Sequence variants of an antibody Fv against a Bradyrhizobium DUF768 domain-containing protein

Target, a DUF768 domain-containing protein from Bradyrhizobium: MSTKVREFIDFWIENSIHAFDRIGAGGASQDVAELARRCIQMARDQGISERAINAEIGNLAEYIARELAAANKAETTRRQHEKGGRSEG

Starting Fv, numbered sequentially along each chain: VH: EVQLVQSGAEVKKPGASVKVSCKASGYNFKLVIMHWVRQAPGQGLEWIGGIIVSFGTAYYRRKFQGRVTMTADTSTSTVYMELSSLRSEDTAVYYCARNGDKKRGNPTAFAYWGQGTLVTVSS VL: DVQVTQSPSSLSASVGDRVTITCRSSQSLLDRDGYTYLSWYLHKPGKAPQLLIRDVLKRESGVPDRFSGSGSGTDFTLTISSLQPEDFATYYCLQSSFYTATFGQGTKVEIK

Co-folded model of the target and the binder:
């Protein structure tokens, strides 16, 4: 069911994919392989196979990597506007 | 703005069931996990369970397994928690709570809370 | 499963005091994804709980600077640097995931 699968993927991305937080030496890891494993496990709990996920979006790990990159890019842009546009309170 | 509005107070007898509602607004209802938490008089906060709204799949604390059912109605943006075989120990304020926005930080923190529903179980 | 224990269970303090509350988990809360899923809440009678701190140390919007969080692994601390009248409440830590959540038993901060 492509609609059920797409709804699951949208839910999981919304709740599992975050931009980096405080990045410095030894900042938090964004481990794509671990995230993919978790996505597959939660999908199985909903009766959705890995095959169904791949049919809907292609390679799951590559999909997650793109979503992480997009989230990180959006956060970088937000920080640049915050620092360049106004002083913090 | 995110709002969670719960149904009104209930008085029940031991052995009965109660169904508490939590109506959501101000966000995409299908993209969240809704949690239920209670506090009995003189006690701390206790997590009961949570529901993945888009699928209706619920995860319950083992203590409540078999007595609690969580459901969601996407047409009314409402989540329900039903607790059966009520005992006096189930007297508590019941809260719904939603996970936070994913912009940054902990996706599983309970950032938004309903106002609470007092359930009193007495003879 | 994960257990979390707060200490102290209660304390008495005066306005202006520095207050420290600890939360200890039965196993490390540092997840393989690099996040630590621990948050702190304030709860007053007759009101809904309020999220203060997520990810160990990140203050929520609108939470005063006097609230700070710290810790790693299994040991976590909420500090109120200068207690205000509105801070007399019960405080909870929470360990959470998609599948489960566990509150500490709470720390009641009372007026001395």
């Amino acid at each position: 069911m492509s609609t059920k699968v797409r709804e699951f993927i949208d839910f999981w991305i919304e709740n599992s994919i975050h931009a980096f937080d405080r990045i410095g030496a030894g900042g938090a890891s964004q481990d794509v392989a671990e995230l993919a494993r978790r996505c597959i496990q939660m999908a199985r709990d909903q009766g959705i196979s890995e095959r169904a996920i791949n049919a809907e979006i292609g390679n799951l790990a590559e999909y997650i990597a793109r979503e992480l990159a997009a989230a990180n890019k959006a956060e970088t842009t937000r920080r640049q506007h915050e620092k360049g546009g106004r002083s913090e309170g | 703005e995110v709002q969670l509005v719960q149904s009104g107070a209930e008085v029940k007898k031991p052995g009965a069931s109660v169904k508490v509602s939590c109506k959501a607004s101000g966000y995409n209802f299908k993209l969240v996990i809704m949690h239920w938490v209670r506090q009995a008089p003189g006690q701390g906060l206790e997590w009961i369970g949570g529901i993945i709204v888009s699928f209706g799949t619920a995860y319950y604390r083992r203590k409540f397994q078999g007595r609690v059912t969580m459901t969601a109605d996407t047409s009314t943006s409402t989540v329900y928690m039903e607790l059966s075989s009520l005992r006096s120990e189930d007297t508590a304020v019941y809260y719904c709570a939603r996970n936070g926005d994913k912009k940054r930080g902990n996706p599983t923190a309970f950032a938004y809370w309903g106002q609470g529903t007092l359930v009193t179980v007495s003879s | 499963d994960v257990q979390v224990t707060q200490s102290p269970s209660s304390l008495s303090a005066s306005v202006g005091d520095r207050v420290t509350i600890t939360c200890r988990s039965s196993q490390s809360l540092l997840d393989r994804d690099g996040y630590t899923y621990l948050s702190w809440y304030l709860h007053k009678p007759g009101k809904a709980p309020q999220l203060l701190i997520r990810d160990v140390l990140k203050r929520e919007s609108g939470v005063p600077d006097r609230f700070s969080g710290s810790g790693s692994g299994t040991d976590f601390t909420l500090t109120i640097s200068s207690l205000q009248p509105e801070d007399f409440a019960t405080y909870y830590c929470l360990q959470s995931s998609f599948y489960t959540a566990t509150f500490g038993q709470g720390t009641k901060v009372e007026i001395k």

All structures and outcomes described here were predicted by computation, and none was measured experimentally.

1. Heavy-chain p.Val32Lys + light-chain p.Lys58Asn changed two residues of the starting Fv that only grazed target Phe11 and Asp21, respectively. The variant was predicted to bind far better and became the parent sequence. In a shifted pose, Lys32 packed against target Glu14 and formed a salt bridge with it, while heavy-chain Lys102 lost its own bridge to that glutamate. Asn58 remained peripheral. A well-placed positive charge beside Glu14 may explain the gain, although neither mutation was tested alone.

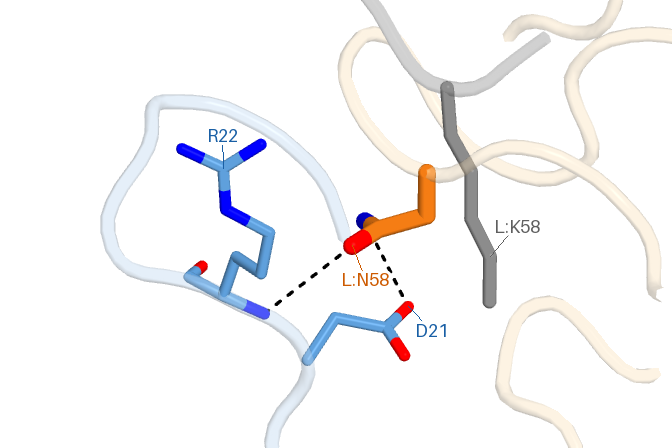
Light-chain p.Lys58Asn near target Asp21 and Arg22, with the old side chain in gray, the new one in orange and target residues in blue. In every panel, a dashed line is a polar contact in that particular model; only those that persist from model to model count as bonds in the text.

2. Heavy-chain p.Lys32Thr + light-chain p.Tyr35Ser replaced the lysine paired with target Glu14 and a tyrosine that brushed target Ala28. In short, binding was predicted to worsen. Ser35 hydrogen-bonded to target His18, but Thr32 scarcely reached target Phe11 and Asn15, and heavy-chain Lys30 lost its salt bridge to target Glu7. Threonine, like the earlier valine, was probably too short and lacked the charge to engage Glu14.

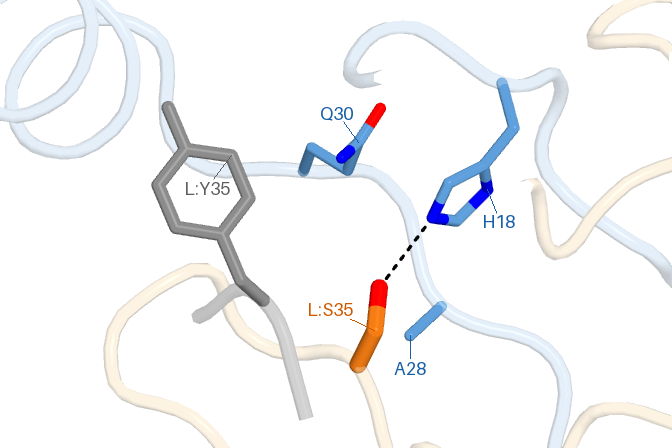
Light-chain p.Tyr35Ser near target His18, Ala28 and Gln30, with the old binder superposed on the new pose.

3. Heavy-chain p.Phe55Tyr + light-chain p.Tyr99Asp altered two aromatic residues, the first resting against target Phe8, Phe11 and Gln46 and the second against target Met42. Predicted affinity decreased relative to the parent sequence. Tyr55 kept the same partners, whereas Asp99 made no lasting contact. Loss of nonpolar cover over Met42 was a plausible cause, though the added hydroxyl on Tyr55 may also have carried a cost.

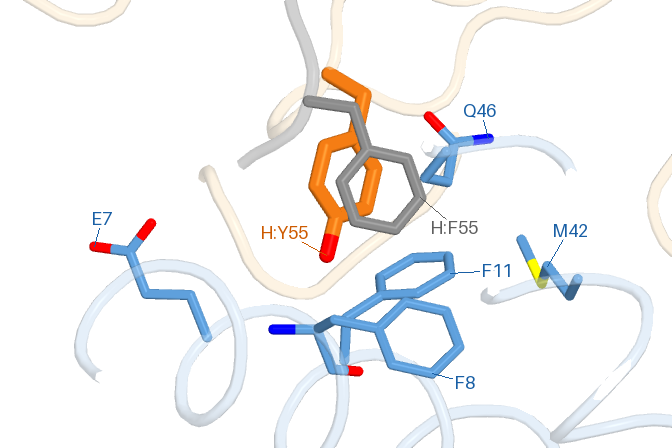
Heavy-chain p.Phe55Tyr with target Glu7, Phe8, Phe11, Met42 and Gln46.

4. Heavy-chain p.Leu31Met + light-chain p.Tyr99Ala replaced a leucine that lay against target Asp10 and Glu14, its backbone hydrogen-bonded to target Asn15, and the tyrosine on target Met42. In this binder, the pair reduced predicted binding. The pose shifted, and Met31 kept the leucine's contacts while adding target Phe11, but Ala99 had no stable partner. Together with trial 3, this suggested that the ring of light-chain Tyr99 was useful in this parent sequence.

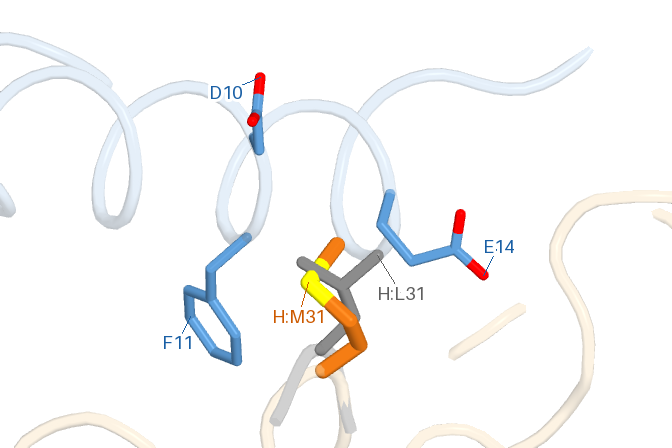
Heavy-chain p.Leu31Met with target Asp10, Phe11 and Glu14.

5. Heavy-chain p.Lys102Gly + p.Thr108Gln + light-chain p.Leu57Ser changed a lysine lying against target Glu14, a threonine without a stable partner and a leucine on target Gly24. Introduced into the parent sequence, they produced essentially no net change in computed binding and were not retained. The Gly102 backbone hydrogen-bonded to Glu14, and Gln108 to the backbone of target Asn15, while Ser57 only skimmed target Ile23 and Gly24. The new hydrogen bonds may have been offset by lost light-chain packing on that target loop.

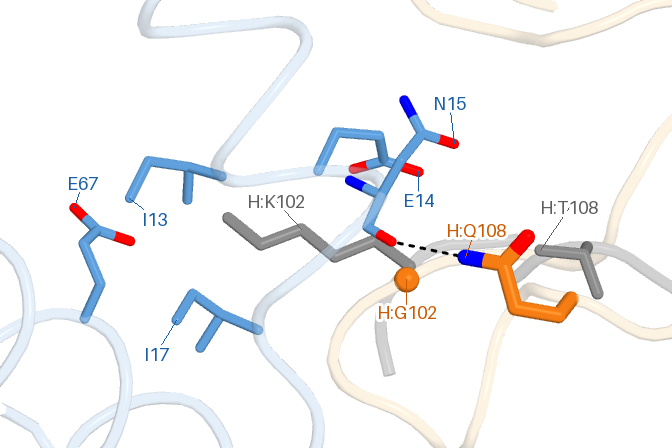
Heavy-chain p.Lys102Gly + p.Thr108Gln with target Ile13, Glu14, Asn15, Ile17 and Glu67.

6. Heavy-chain p.Lys102Gly + p.Arg104Ser + light-chain p.Asp33Thr removed the lysine on target Glu14, an arginine grazing target Asp21 and an aspartate grazing target Glu34 and Arg38. The modelled hold on the target was stronger, and this variant became the parent sequence. The Gly102 backbone hydrogen-bonded to target His18, Ser104 brushed target Arg22, and Thr33 had no steady partner. Light-chain Tyr37, Asp55 and Val56 made new contacts with the target loop at Ala25 and Gly26. Shedding charges that formed no salt bridge may have eased the fit, but no single mutation could be credited.

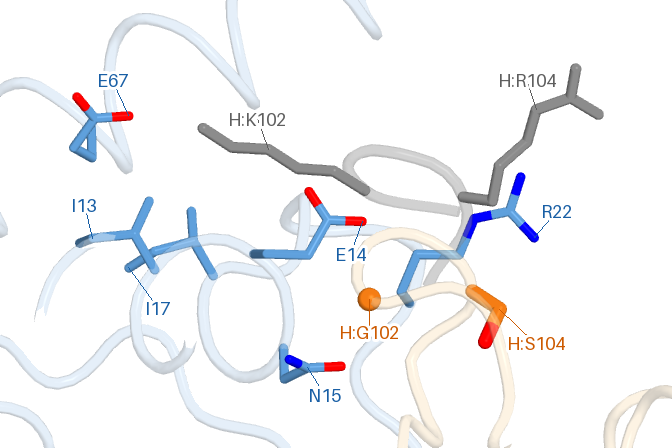
Heavy-chain p.Lys102Gly + p.Arg104Ser with target residues including Glu14, Asn15 and Arg22.

7. Heavy-chain p.Lys30Arg + p.Leu31Thr altered the lysine bridged to target Glu7 and the leucine contacting target Asp10, Glu14 and Asn15. The variant was predicted to bind worse and was dropped. Arg30 preserved the salt bridge and Thr31 the backbone hydrogen bond to Asn15, but packing against Asp10 and Glu14 disappeared. The short, branched threonine probably could not cover the helix surface as leucine had.

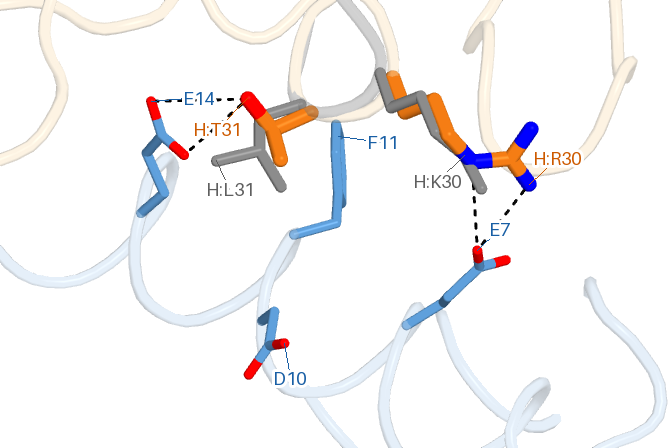
Heavy-chain p.Lys30Arg + p.Leu31Thr with target Glu7, Asp10, Phe11 and Glu14.

8. In light-chain p.Tyr37Ser + p.Asp55Pro + p.Phe98Leu, the tyrosine had rested on target Gly26 and Gly27, the aspartate had hydrogen-bonded to the Gly26 backbone, and the phenylalanine had covered target Phe11, Asn15 and Met42. The prediction, in brief, was weaker binding. Ser37 and Pro55 made no persistent contacts, and Leu98 retained only Asn15. The replacements apparently loosened both the grip on the target loop and the cover over its hydrophobic patch.

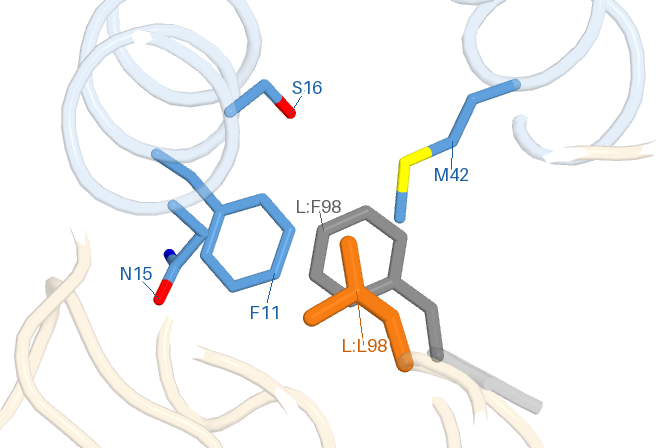
Light-chain p.Phe98Leu with target Phe11, Asn15, Ser16 and Met42.

9. Heavy-chain p.Tyr59Trp + p.Gly100Ala + light-chain p.Leu30Phe replaced a tyrosine hydrogen-bonded to target Gln46 and two residues in marginal contact with target Asn15 and Ala25, respectively. Computed affinity fell below that of the parent sequence. Phe30 settled against target Gly26, but Trp59 lost the hydrogen bond and Ala100 gained nothing. Heavy-chain Lys32 and Gly102 also lost contacts, so the added bulk may have disturbed neighbouring residues.

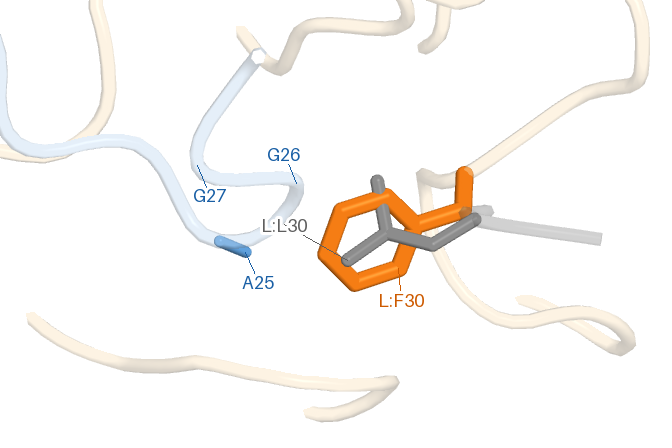
Light-chain p.Leu30Phe with target Ala25, Gly26 and Gly27.

10. Heavy-chain p.Ile52Glu + p.Gly102Asn changed an isoleucine lying against target Phe11 and the glycine whose backbone bonded to target His18. In this binder, the pair sharply reduced predicted binding. The complex could not be modelled reliably, so no new contacts could be assigned. On chemical grounds, burying a carboxylate against Phe11 would be costly, and asparagine might not suit a loop conformation open to glycine.

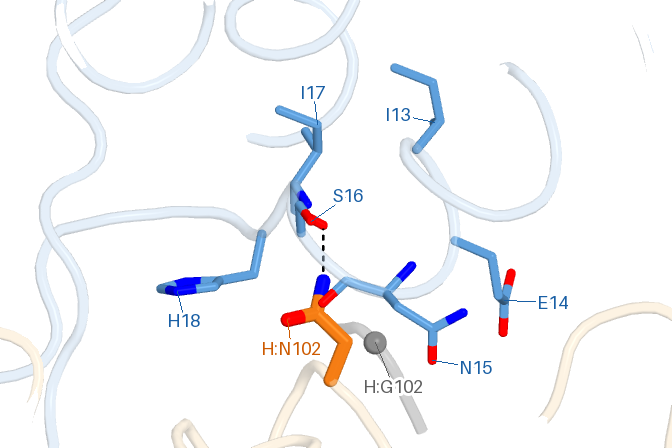
Heavy-chain p.Gly102Asn with target residues Ile13 through His18.

11. Heavy-chain p.Ile33Asn + p.Ser104Asp + light-chain p.Tyr35Trp replaced another isoleucine on target Phe11, a serine brushing target Arg22 and a tyrosine against target Arg38. Introduced into the parent sequence, they produced a large loss in predicted binding. Trp35 stayed on Arg38, but Asn33 hardly reached Phe11, Asp104 had no stable partner, and heavy-chain Pro107 lost its packing with target His18. As in trial 10, a polar replacement beside Phe11 was the likeliest cause, though it was not isolated.

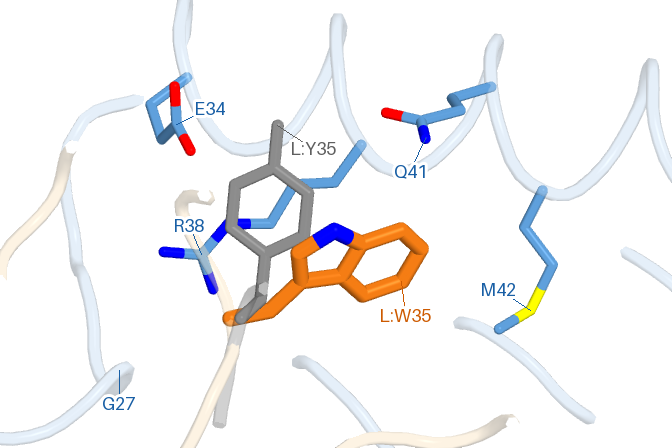
Light-chain p.Tyr35Trp with target Gly27, Glu34, Arg38, Gln41 and Met42.

12. Heavy-chain p.Ser54Leu + p.Thr108Gln + light-chain p.Asp31Gln changed a serine that skimmed target Glu7 and Phe11 and two residues without lasting contacts. The predicted hold on the target was stronger, and the variant became the parent sequence. In a shifted pose, Leu54 packed against Glu7 and Phe11, Gln108 hydrogen-bonded to the backbone of target Asn15, and Gln31 to target Arg38. Heavy-chain Tyr59 gave up its bond to target Gln46. Fuller burial of Phe11 and the reach of the glutamines may both have helped, although Gln108 had also been part of the neutral trial 5.

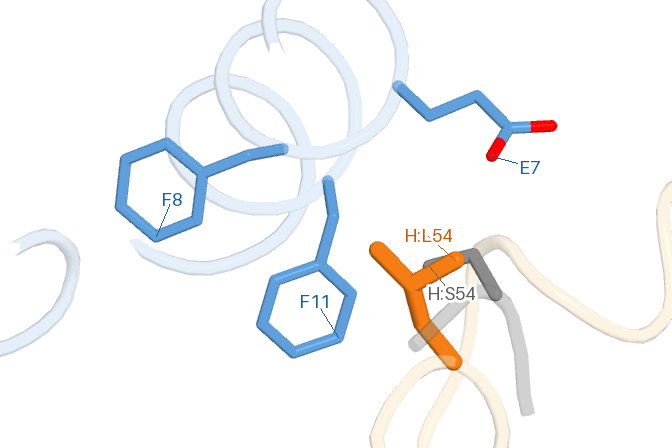
Heavy-chain p.Ser54Leu with target Glu7, Phe8 and Phe11.

13. In heavy-chain p.Leu31Tyr + p.Pro107Leu + light-chain p.Phe98Ile, the original leucine had packed against target Asp10, Phe11 and Glu14, the proline against target Asn15 and His18, and the phenylalanine against target Phe11, Asn15 and Met42. The variant was predicted to bind far worse and was dropped. Tyr31 exchanged Asp10 and Glu14 for target Glu7, Leu107 added target Ser16, and Ile98 kept only Met42. Heavy-chain Gly102 lost its backbone bond to Glu14. Reshaping three central residues at once probably spoiled a close fit.

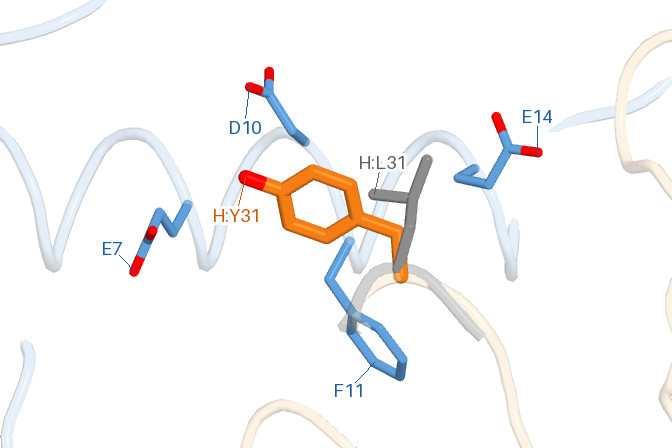
Heavy-chain p.Leu31Tyr with target Glu7, Asp10, Phe11 and Glu14.

14. Heavy-chain p.Asn106Ser + light-chain p.Arg32Ser replaced an asparagine grazing target His18 and an arginine that packed and formed a salt bridge with target Glu34, close to the like charge of target Arg37. In short, weaker binding was predicted. Ser106 remained marginal, while Ser32 stayed against Glu34 and hydrogen-bonded to it and to target Arg38. These bonds and the relief of repulsion apparently did not make up for the salt bridge and for contacts lost elsewhere.

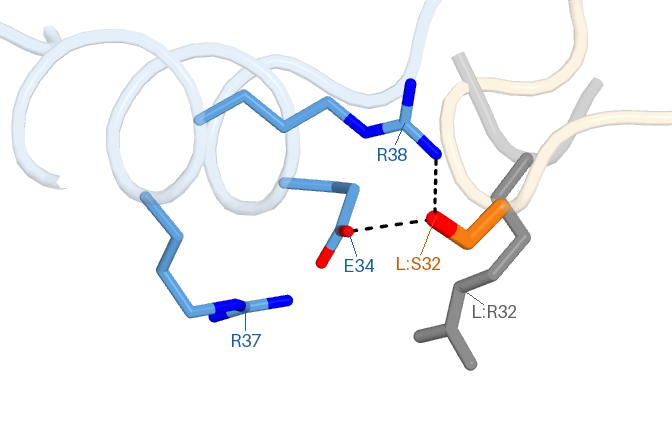
Light-chain p.Arg32Ser with target Glu34, Arg37 and Arg38.

15. Heavy-chain p.Phe55Met + p.Asn106Leu + light-chain p.Arg32Leu changed the ring lying on target Phe8, Phe11, Met42 and Gln46, the asparagine near target His18 and the arginine paired with target Glu34. Predicted affinity was lower than that of the parent sequence. Met55 kept the ring's partners, Leu106 packed against His18, and Leu32 touched Glu34 without a salt bridge. The missing charge pair, shared with trial 14, was a plausible cause, as was the loss of aromatic packing.

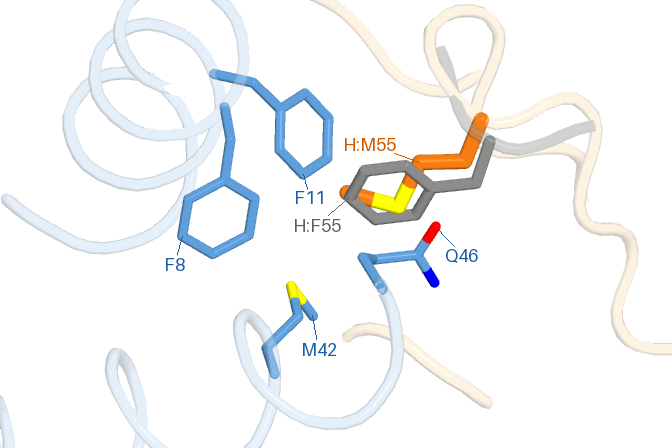
Heavy-chain p.Phe55Met with target Phe8, Phe11, Met42 and Gln46.

16. Heavy-chain p.Asn106His + light-chain p.Gly34Asn + p.Tyr37Thr replaced the asparagine near target His18, a glycine brushing target Phe20 and Ser29, and a tyrosine that both packed against and hydrogen-bonded to His18. The modelled hold on the target was weaker. His106 made both kinds of contact with His18, but Thr37 had no steady partner and Asn34 only grazed target Arg38. Light-chain Gln31 lost its bond to Arg38 and light-chain Arg32 its packing with target Glu34, suggesting that CDR-L1 had been unsettled.

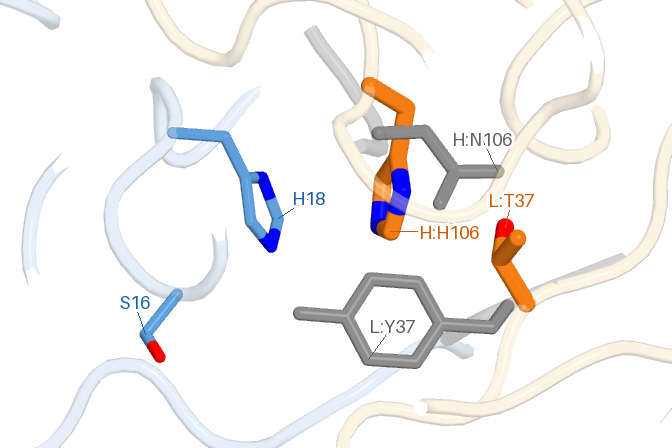
Heavy-chain p.Asn106His + light-chain p.Tyr37Thr with target Ser16 and His18.

The best design was that of trial 12, which had a confidently modelled interface and was predicted to bind far better than the starting Fv. It carried heavy-chain p.Val32Lys + p.Ser54Leu + p.Lys102Gly + p.Arg104Ser + p.Thr108Gln and light-chain p.Asp31Gln + p.Asp33Thr + p.Lys58Asn.

Final Fv: VH: EVQLVQSGAEVKKPGASVKVSCKASGYNFKLKIMHWVRQAPGQGLEWIGGIIVLFGTAYYRRKFQGRVTMTADTSTSTVYMELSSLRSEDTAVYYCARNGDGKSGNPQAFAYWGQGTLVTVSS VL: DVQVTQSPSSLSASVGDRVTITCRSSQSLLQRTGYTYLSWYLHKPGKAPQLLIRDVLNRESGVPDRFSGSGSGTDFTLTISSLQPEDFATYYCLQSSFYTATFGQGTKVEIK

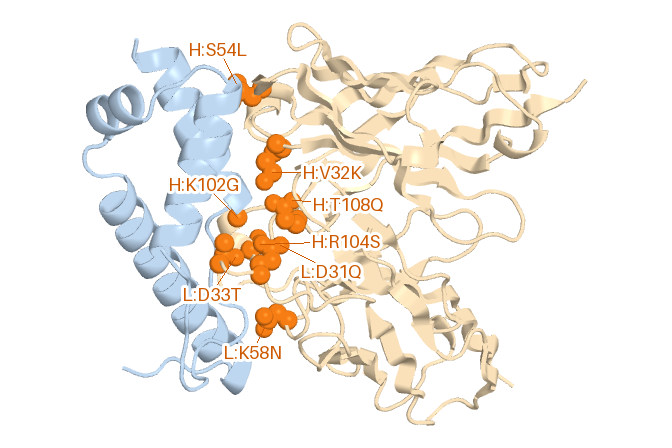
The final complex, with the target in pale blue, the binder in pale orange and side chains that differ from the starting Fv as orange spheres.

Overall, the predictions favored nonpolar cover over target Phe8, Phe11 and Met42, supplied by heavy-chain Leu31, Ile33, Ile52, Leu54 and Phe55 and light-chain Phe98. Around this patch they favored long, positive side chains facing glutamates: heavy-chain Lys30 and Lys32 for target Glu7 and Glu14, and light-chain Arg32 for target Glu34. Target Asn15 and His18 were met by hydrogen bonds and close packing from heavy-chain Asn99, Pro107 and Gln108 and light-chain Tyr35 and Tyr37, and target Arg38 by light-chain Gln31. Small, uncharged residues sufficed at heavy-chain positions 102 and 104. The predictions disfavored variants that put polar residues in place of the isoleucines beside Phe11, shortened heavy-chain Leu31, removed the positive charge at position 32 of either chain, or traded interface rings for smaller side chains. Because every trial combined mutations, each of these preferences remained an inference.